# Changes to a minibinder against a PqqD family protein

The target was a PqqD family protein from Chloroflexota, or possibly one domain of it: MITPNPPQTYFCPPHIRWAYDAACILVVNEQTRQAHMLVAEEAAIWDWLMLGYSYAQLIQFIAASSDLPTVQAENHLRQQLQTWQESGLLQKVAHHG

The starting design was a 73-residue minibinder: QRITIIEFLQLAFEIIKSSGIDAENFEEAVTEFKDYVEKNKFSDIEEDKKFQKLAKKVLKFLKEIIKKQNEEE

Modelled complex:
């Protein structure tokens, strides 16, 4: 009956602030005092993630928007999440593991 | 945390001040922006053309900081 969505493994820490600026997303890390600018597909993925869409939904959105097979869309999503984790914009949910 | 562009620009002012990049031009742009926002507190100010012009001026400094951060790595 229900296809389980994978649990969300990432969250955006509260010291990461972001805002829309036309077609892009501006991000500031209040702890490191670093800023980032997300554009195009990167901005779209960030927006979908912050709106609360599931991992599976993000794969569908990326596949449709980039005209990719779902396997390639998932690889792209994982690389993007890893990059944001390494930049400090996302953290893993430790207890869900 | 999603915030308004006004709130974001206030945070960006803190970052630009700490970076040391072109402080005089930055402070002038920030002062003009803050003065306008303070005098024009209405719910749709982000659609106001003068607000957008002043915000773009401040955002130019922020984009220069982002570029400098990439060059230092």

The site lay mainly on the target's strands, spanning Ile16 to Asp21, Cys24 to Val28 and Arg33 to Met37, with neighboring loop residues such as Pro14 and Glu30. In the starting design, the binder's N-terminal loop made backbone hydrogen bonds to the target's Ile16 and Trp18. Helix 1 laid Phe8, Leu11 and Ile15 across the strands, and helix 3 brought Lys63 and Ile66 against the target's Ala35 to Met37.

All structures and binding effects here were computed, and none was measured in an experiment. Each step changed binder residues in the current lead, the best design up to that point, and was judged against it.

## The strand face and the N-terminal loop

In step 1, carrying phenylalanine 8 to valine and isoleucine 66 to glutamine, the binder was predicted to bind less well. Val8 kept the target's Ala19, Leu26 and Val28 and traded Val27 for Trp18. Gln66 hydrogen-bonded to the backbone of the target's Ala35 instead of resting against Ala35 and His36, and binder Lys63 left the target's Met37. Reduced nonpolar packing at either position may have been the cost.

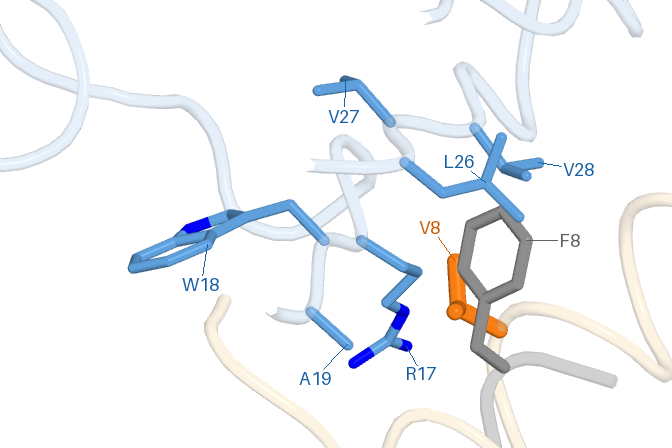
Phenylalanine 8 to valine near the target's Ala19, Leu26 and Val28, with the old side chain gray, the new one orange and target residues blue. These views use one predicted model apiece and draw its polar contacts as dashes; only those that persist from model to model count as bonds in the text.

With glutamine 1 to serine and isoleucine 15 to valine in step 2, modelled binding appeared unaffected, and the starting design remained the lead. Ser1 kept the hydrogen bonds to the target's Ile16 and Trp18, which needed only its backbone. Val15, one carbon smaller than isoleucine, still reached the target's Val28 and Arg33.

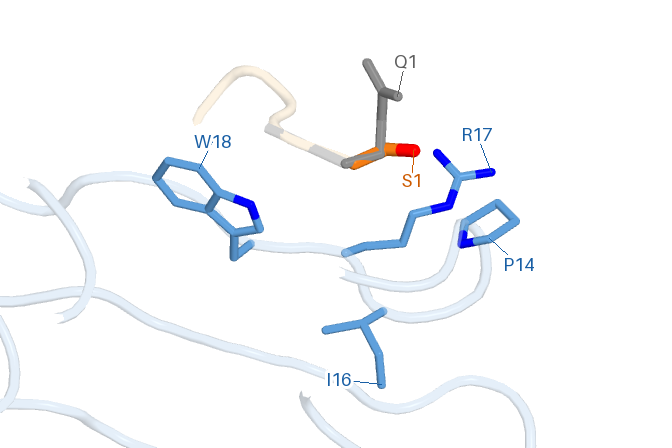
Glutamine 1 to serine, with the target's Ile16, Arg17 and Trp18.

Step 3 paired glutamine 1 to leucine with isoleucine 15 to valine, and the prediction suggested essentially unchanged binding. Leu1 made the same backbone bonds, while Val15 also touched the target's Gln34. Since a small polar residue and a larger nonpolar one fared alike, the side chain at position 1 seemed to matter little here. Neither change was kept.

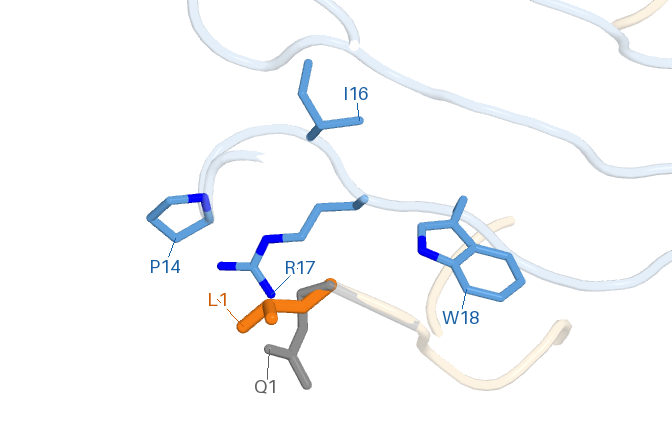
Glutamine 1 to leucine, with the target's Ile16, Arg17 and Trp18.

For step 4, phenylalanine 8 to isoleucine with asparagine 70 to glutamine, binding was expected to be stronger than the current lead's. Ile8 kept the target's Ala19, Leu26, Val27 and Val28 and added Trp18, while binder Ile66 gained the target's Met37. Position 70 had no steady contact before or after, so a better fit of the branched side chain at 8 was the likelier cause, though it was not tested alone. This variant became the current lead.

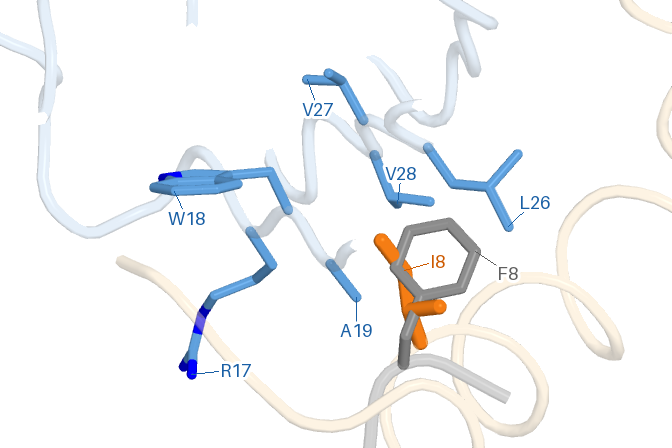
Phenylalanine 8 to isoleucine among the target's Trp18, Ala19, Leu26, Val27 and Val28.

Carrying arginine 2 to tyrosine and glutamine 69 to methionine, the step 5 binder had impaired predicted binding. Tyr2 lay against the target's Trp18 and Tyr20, as Arg2 had. Met69 lost a faint contact with the target's Ala35, and binder Ile8 shifted from the target's Val27 to Arg17. Arginine's positive charge may have suited the aromatic rings better, but the contacts gave no clear answer.

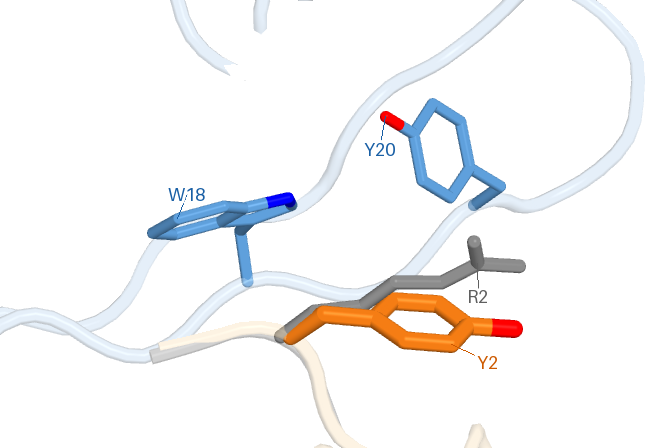
Arginine 2 to tyrosine beside the target's Trp18 and Tyr20.

In step 6, with glutamine 1 to tyrosine and arginine 2 to leucine, computed binding appeared greatly diminished. In the lead, Gln1 had hydrogen-bonded to the target's Arg17 as well as the strand backbone, and Arg2 had covered the target's Trp18 and Tyr20. The variant could not be placed reliably on the target, so the fate of those contacts was unknown.

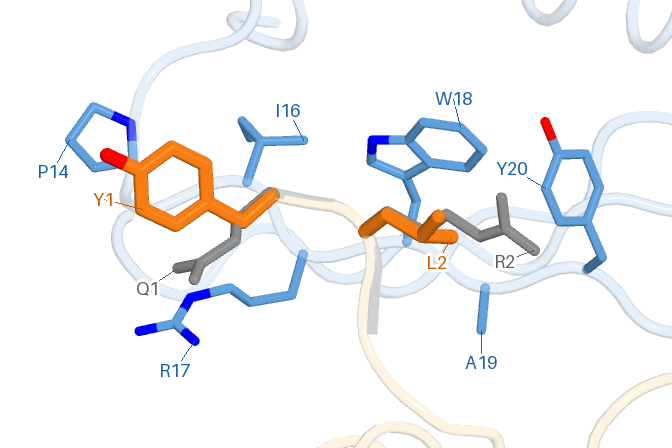
Glutamine 1 to tyrosine and arginine 2 to leucine, along the target's Ile16 to Tyr20.

Step 7 took glutamine 1 to arginine and arginine 2 to asparagine, for which modelling suggested poorer binding. Arg1 kept the backbone bonds but not the hydrogen bond to the target's Arg17, a residue of like charge. Asn2 still met the target's Trp18 and Tyr20, though a shorter, neutral side chain probably offered those rings less. Binder Ile8 also lost the target's Val27.

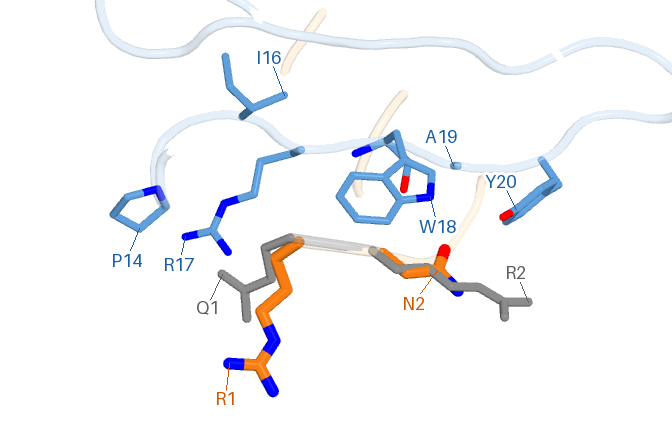
Glutamine 1 to arginine and arginine 2 to asparagine, near the target's Arg17, Trp18 and Tyr20.

## Helix 3 and the surroundings of the target's Arg17

For arginine 2 to tyrosine with isoleucine 66 to threonine, in step 8, binding was expected to be far weaker. No dependable binding arrangement emerged. Ile66 had rested along the target's Ala35, His36 and Met37, where threonine would bring less bulk and a polar hydroxyl. Tyr2 had accompanied a smaller loss in step 5, hinting that Thr66 added to the damage.

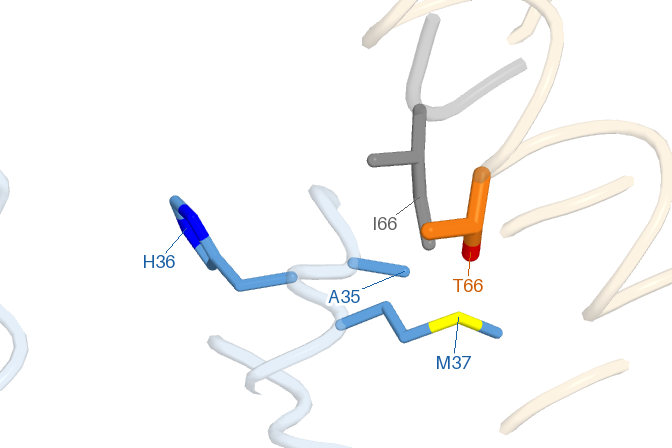
Isoleucine 66 to threonine beside the target's Ala35, His36 and Met37.

Carrying leucine 11 to tyrosine and lysine 63 to methionine, the step 9 binder was predicted to be severely impaired. Leu11 had touched the target's Arg17 and Glu30, whereas Tyr11 hydrogen-bonded to Glu30 and left Arg17. Met63 stayed against the target's Met37, without lysine's charge. The new hydrogen bond apparently did not make up for the lost packing, the lost charge or both.

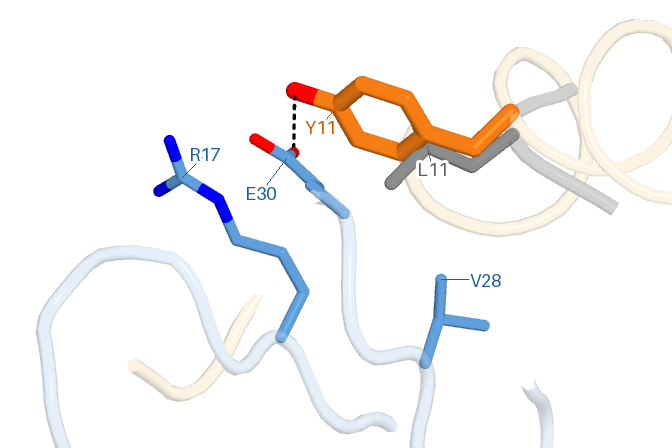
Leucine 11 to tyrosine, with the target's Arg17, Val28 and Glu30.

With isoleucine 3 to tryptophan and lysine 63 to valine in step 10, modelled binding appeared sharply reduced. The variant's position on the target was uncertain. Ile3 had leaned on the target's Arg17 while bonding to the backbone of Trp18, a pairing that a bulky indole might disturb. Valine may also have been too short to reach the target's Met37 as Lys63 had.

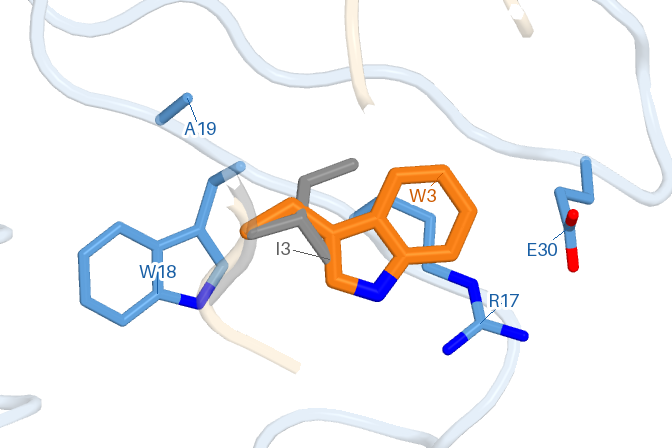
Isoleucine 3 to tryptophan near the target's Arg17, Trp18 and Glu30.

Step 11 combined leucine 11 to arginine with isoleucine 66 to threonine, and the calculation suggested much poorer binding, with no trustworthy complex to inspect. Arg11 could in principle have paired with the target's Glu30, but it would also have brought positive charge near the target's Arg17. Thr66 again removed nonpolar bulk from helix 3, so either change could have been responsible.

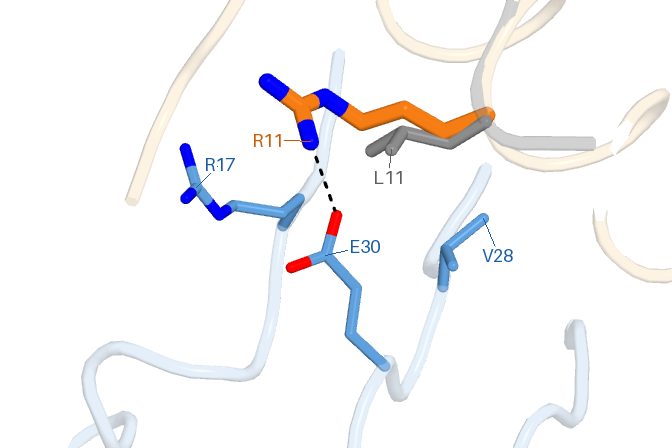
Leucine 11 to arginine, with the target's Arg17, Val28 and Glu30.

For isoleucine 8 to alanine with isoleucine 66 to serine, in step 12, expected binding fell far below the current lead's. The model found no convincing placement. Both isoleucines had supplied nonpolar surface, one around the target's Leu26 and Val28 and the other along its Ala35 to Met37, and such small replacements probably left both patches poorly covered.

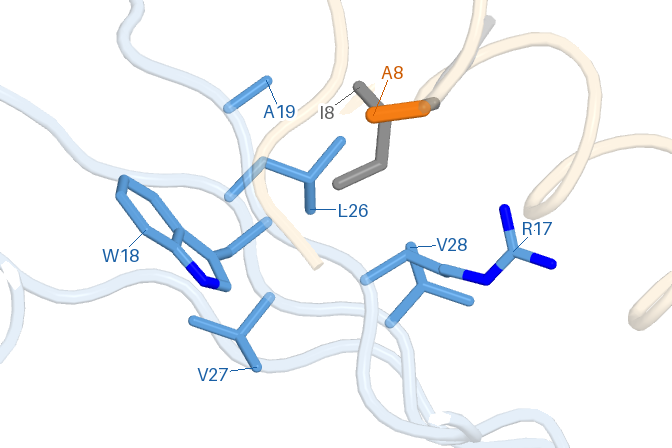
Isoleucine 8 to alanine, with the target's Trp18, Ala19, Leu26 and Val28.

Carrying isoleucine 3 to methionine and leucine 11 to methionine, the step 13 binder was much worse in predicted binding. Met3 kept its backbone bond and spread onto the target's Trp18 and Val28, Met11 traded the target's Arg17 for Val28, and binder Glu7 formed a salt bridge with that arginine. Binder Ile8, however, lost the target's Trp18, Val27 and Val28. The flexible methionines may have gained their contacts at its expense.

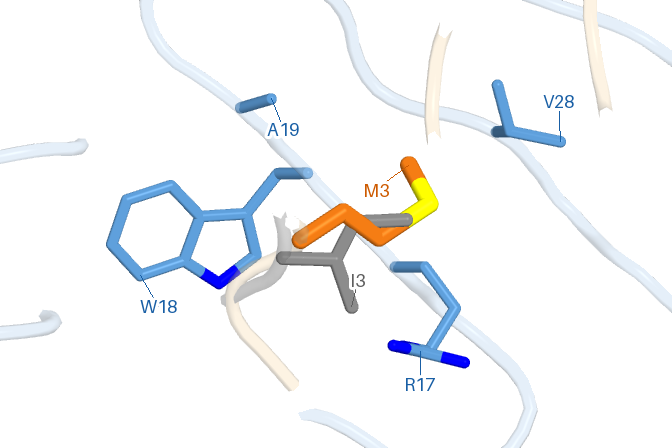
Isoleucine 3 to methionine, with the target's Arg17, Trp18 and Val28.

In step 14, with isoleucine 3 to phenylalanine and glutamine 69 to histidine, computed binding appeared far weaker, and the complex was too uncertain to read. Gln69 had only grazed the target's Ala35, whereas Ile3 had helped pair the loop with the target's Trp18. Together with the tryptophan and methionine variants, this suggested that position 3 preferred a compact, branched side chain.

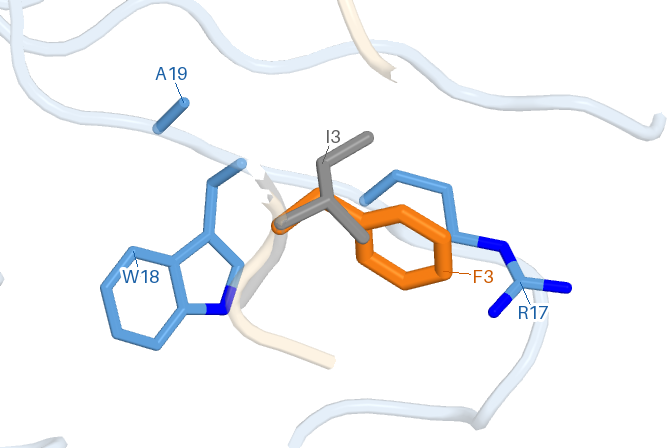
Isoleucine 3 to phenylalanine beside the target's Arg17, Trp18 and Ala19.

## Helix 1 and the patch around the target's Leu26 and Val28

Step 15 took isoleucine 8 to arginine and lysine 63 to glutamine, and the prediction pointed to a large loss of binding. No reliable placement was obtained. Arg8 would have put a charge among the target's Ala19, Leu26 and Val28, where shedding water is likely to be costly. Gln63 also removed the lysine that had lain against the target's Met37.

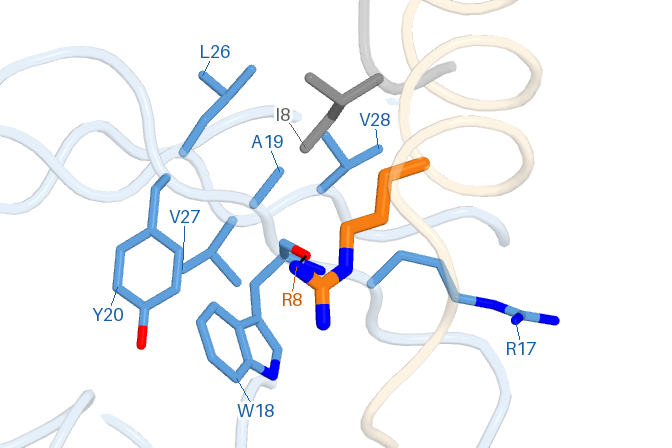
Isoleucine 8 to arginine among the target's Ala19, Leu26 and Val28.

For isoleucine 8 to valine with glutamate 14 to alanine, in step 16, binding was expected to be much weaker. Val8 held the target's Trp18, Ala19 and Leu26 but no longer reached Val27 or Val28. Ala14 brushed the target's Arg33 as lightly as Glu14 had, though without an opposite charge. As in step 1, valine seemed too small to fill the patch.

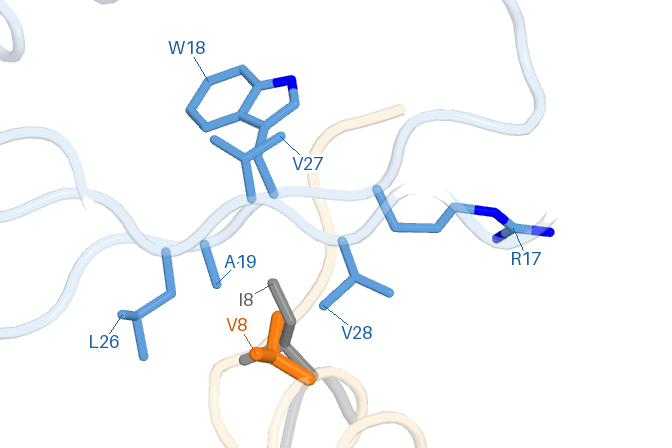
Isoleucine 8 to valine, with the target's Trp18, Ala19, Leu26, Val27 and Val28.

Carrying isoleucine 5 to leucine and leucine 62 to alanine, the step 17 binder was predicted to bind less well. Leu5 touched the target's Asp21, just as Ile5 had. Ala62 gave up light contacts with the target's Leu26 and Ala35. These small differences explained little, although the smaller residue might also have loosened the binder's own core.

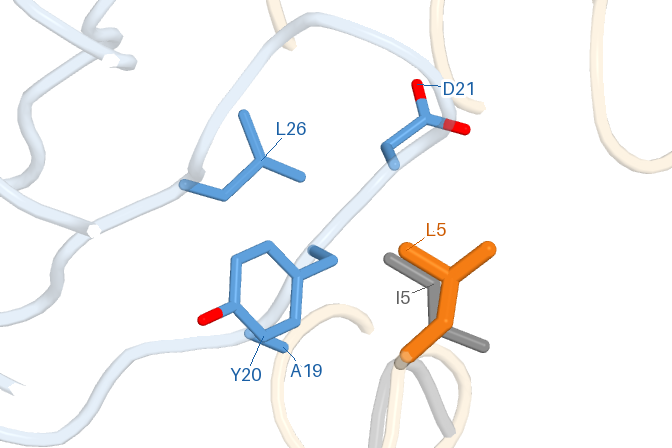
Isoleucine 5 to leucine near the target's Ala19, Asp21 and Leu26.

With arginine 2 to lysine and isoleucine 8 to glutamine in step 18, modelled binding appeared strongly diminished, and no credible complex was found. Lys2 preserved the charge that had sat by the target's Trp18 and Tyr20. Gln8 was the more drastic change and the likelier cause, since it put a polar amide where isoleucine had met the target's Leu26 and Val28.

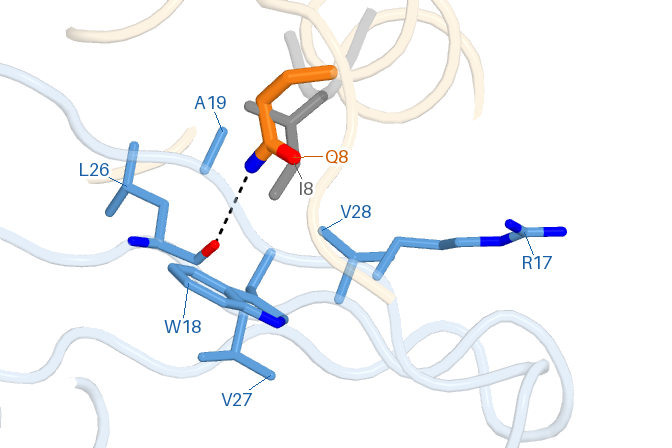
Isoleucine 8 to glutamine among the target's Ala19, Leu26 and Val28.

Step 19 combined glutamine 1 to serine with alanine 12 to leucine, and the prediction suggested far better binding. Ser1 kept the backbone bonds to the target's Ile16 and Trp18 and rested against Arg17 instead of hydrogen-bonding to it. Ala12 had made no steady contact, but Leu12 reached the target's Val28. Ser1 had appeared in a neutral variant in step 2, so the added nonpolar packing was the more plausible source of the gain, though no variant isolated it. Both changes were kept.

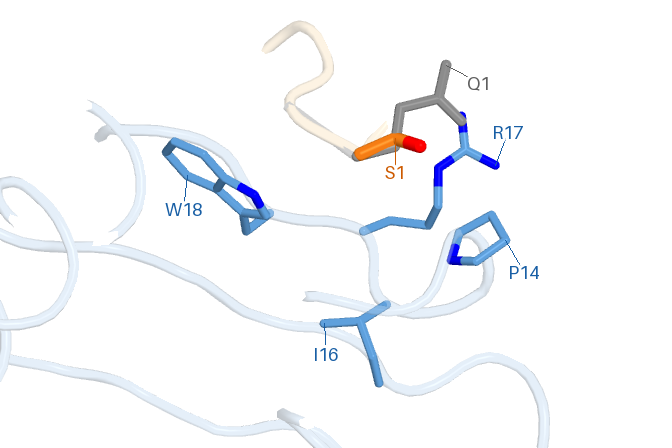
Glutamine 1 to serine, with the target's Pro14, Ile16, Arg17 and Trp18.

## The resulting interface

The best design overall came from step 19: SRITIIEILQLLFEIIKSSGIDAENFEEAVTEFKDYVEKNKFSDIEEDKKFQKLAKKVLKFLKEIIKKQQEEE

It differed from the start by glutamine 1 to serine, phenylalanine 8 to isoleucine, alanine 12 to leucine and asparagine 70 to glutamine. Its predicted binding was far better, and its interface was modelled with confidence. Binder Lys63 now formed a salt bridge with the target's Asp21 and touched Cys24 and Met37, while binder Glu14 made a backbone hydrogen bond with the target's Arg33.

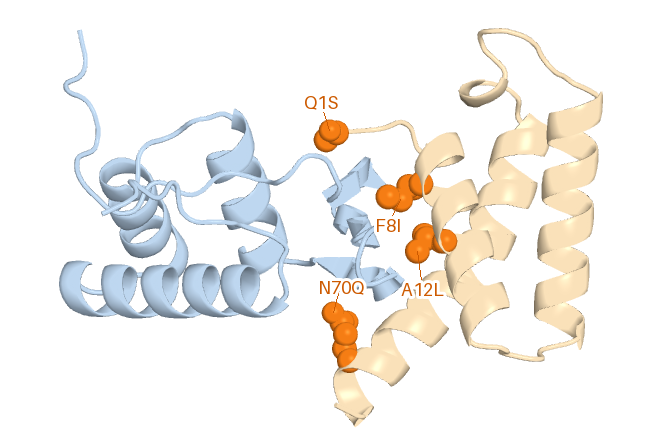
The whole final complex, with the target pale blue, the binder pale orange and the side chains that differed from the start as orange spheres.

Because changes came in pairs, each single-position preference remained an inference. The predictions favored an N-terminal loop paired by its backbone with the target's Ile16 and Trp18, with some freedom at binder position 1, arginine at 2 against the target's Trp18 and Tyr20, and isoleucine at 3 beside its Arg17. On helix 1 they favored aliphatic side chains around the target's Val28: isoleucine at 8, leucine at 11 and 12, and isoleucine or valine at 15. On helix 3 they favored lysine at 63 and isoleucine at 66, near the target's Met37.

The changes to avoid, by the same predictions, were smaller, polar or charged residues at binder position 8, aromatics at 3, methionines at 3 and 11 together, tyrosine or arginine at 11, polar residues at 66, and replacements for Arg2 or Lys63.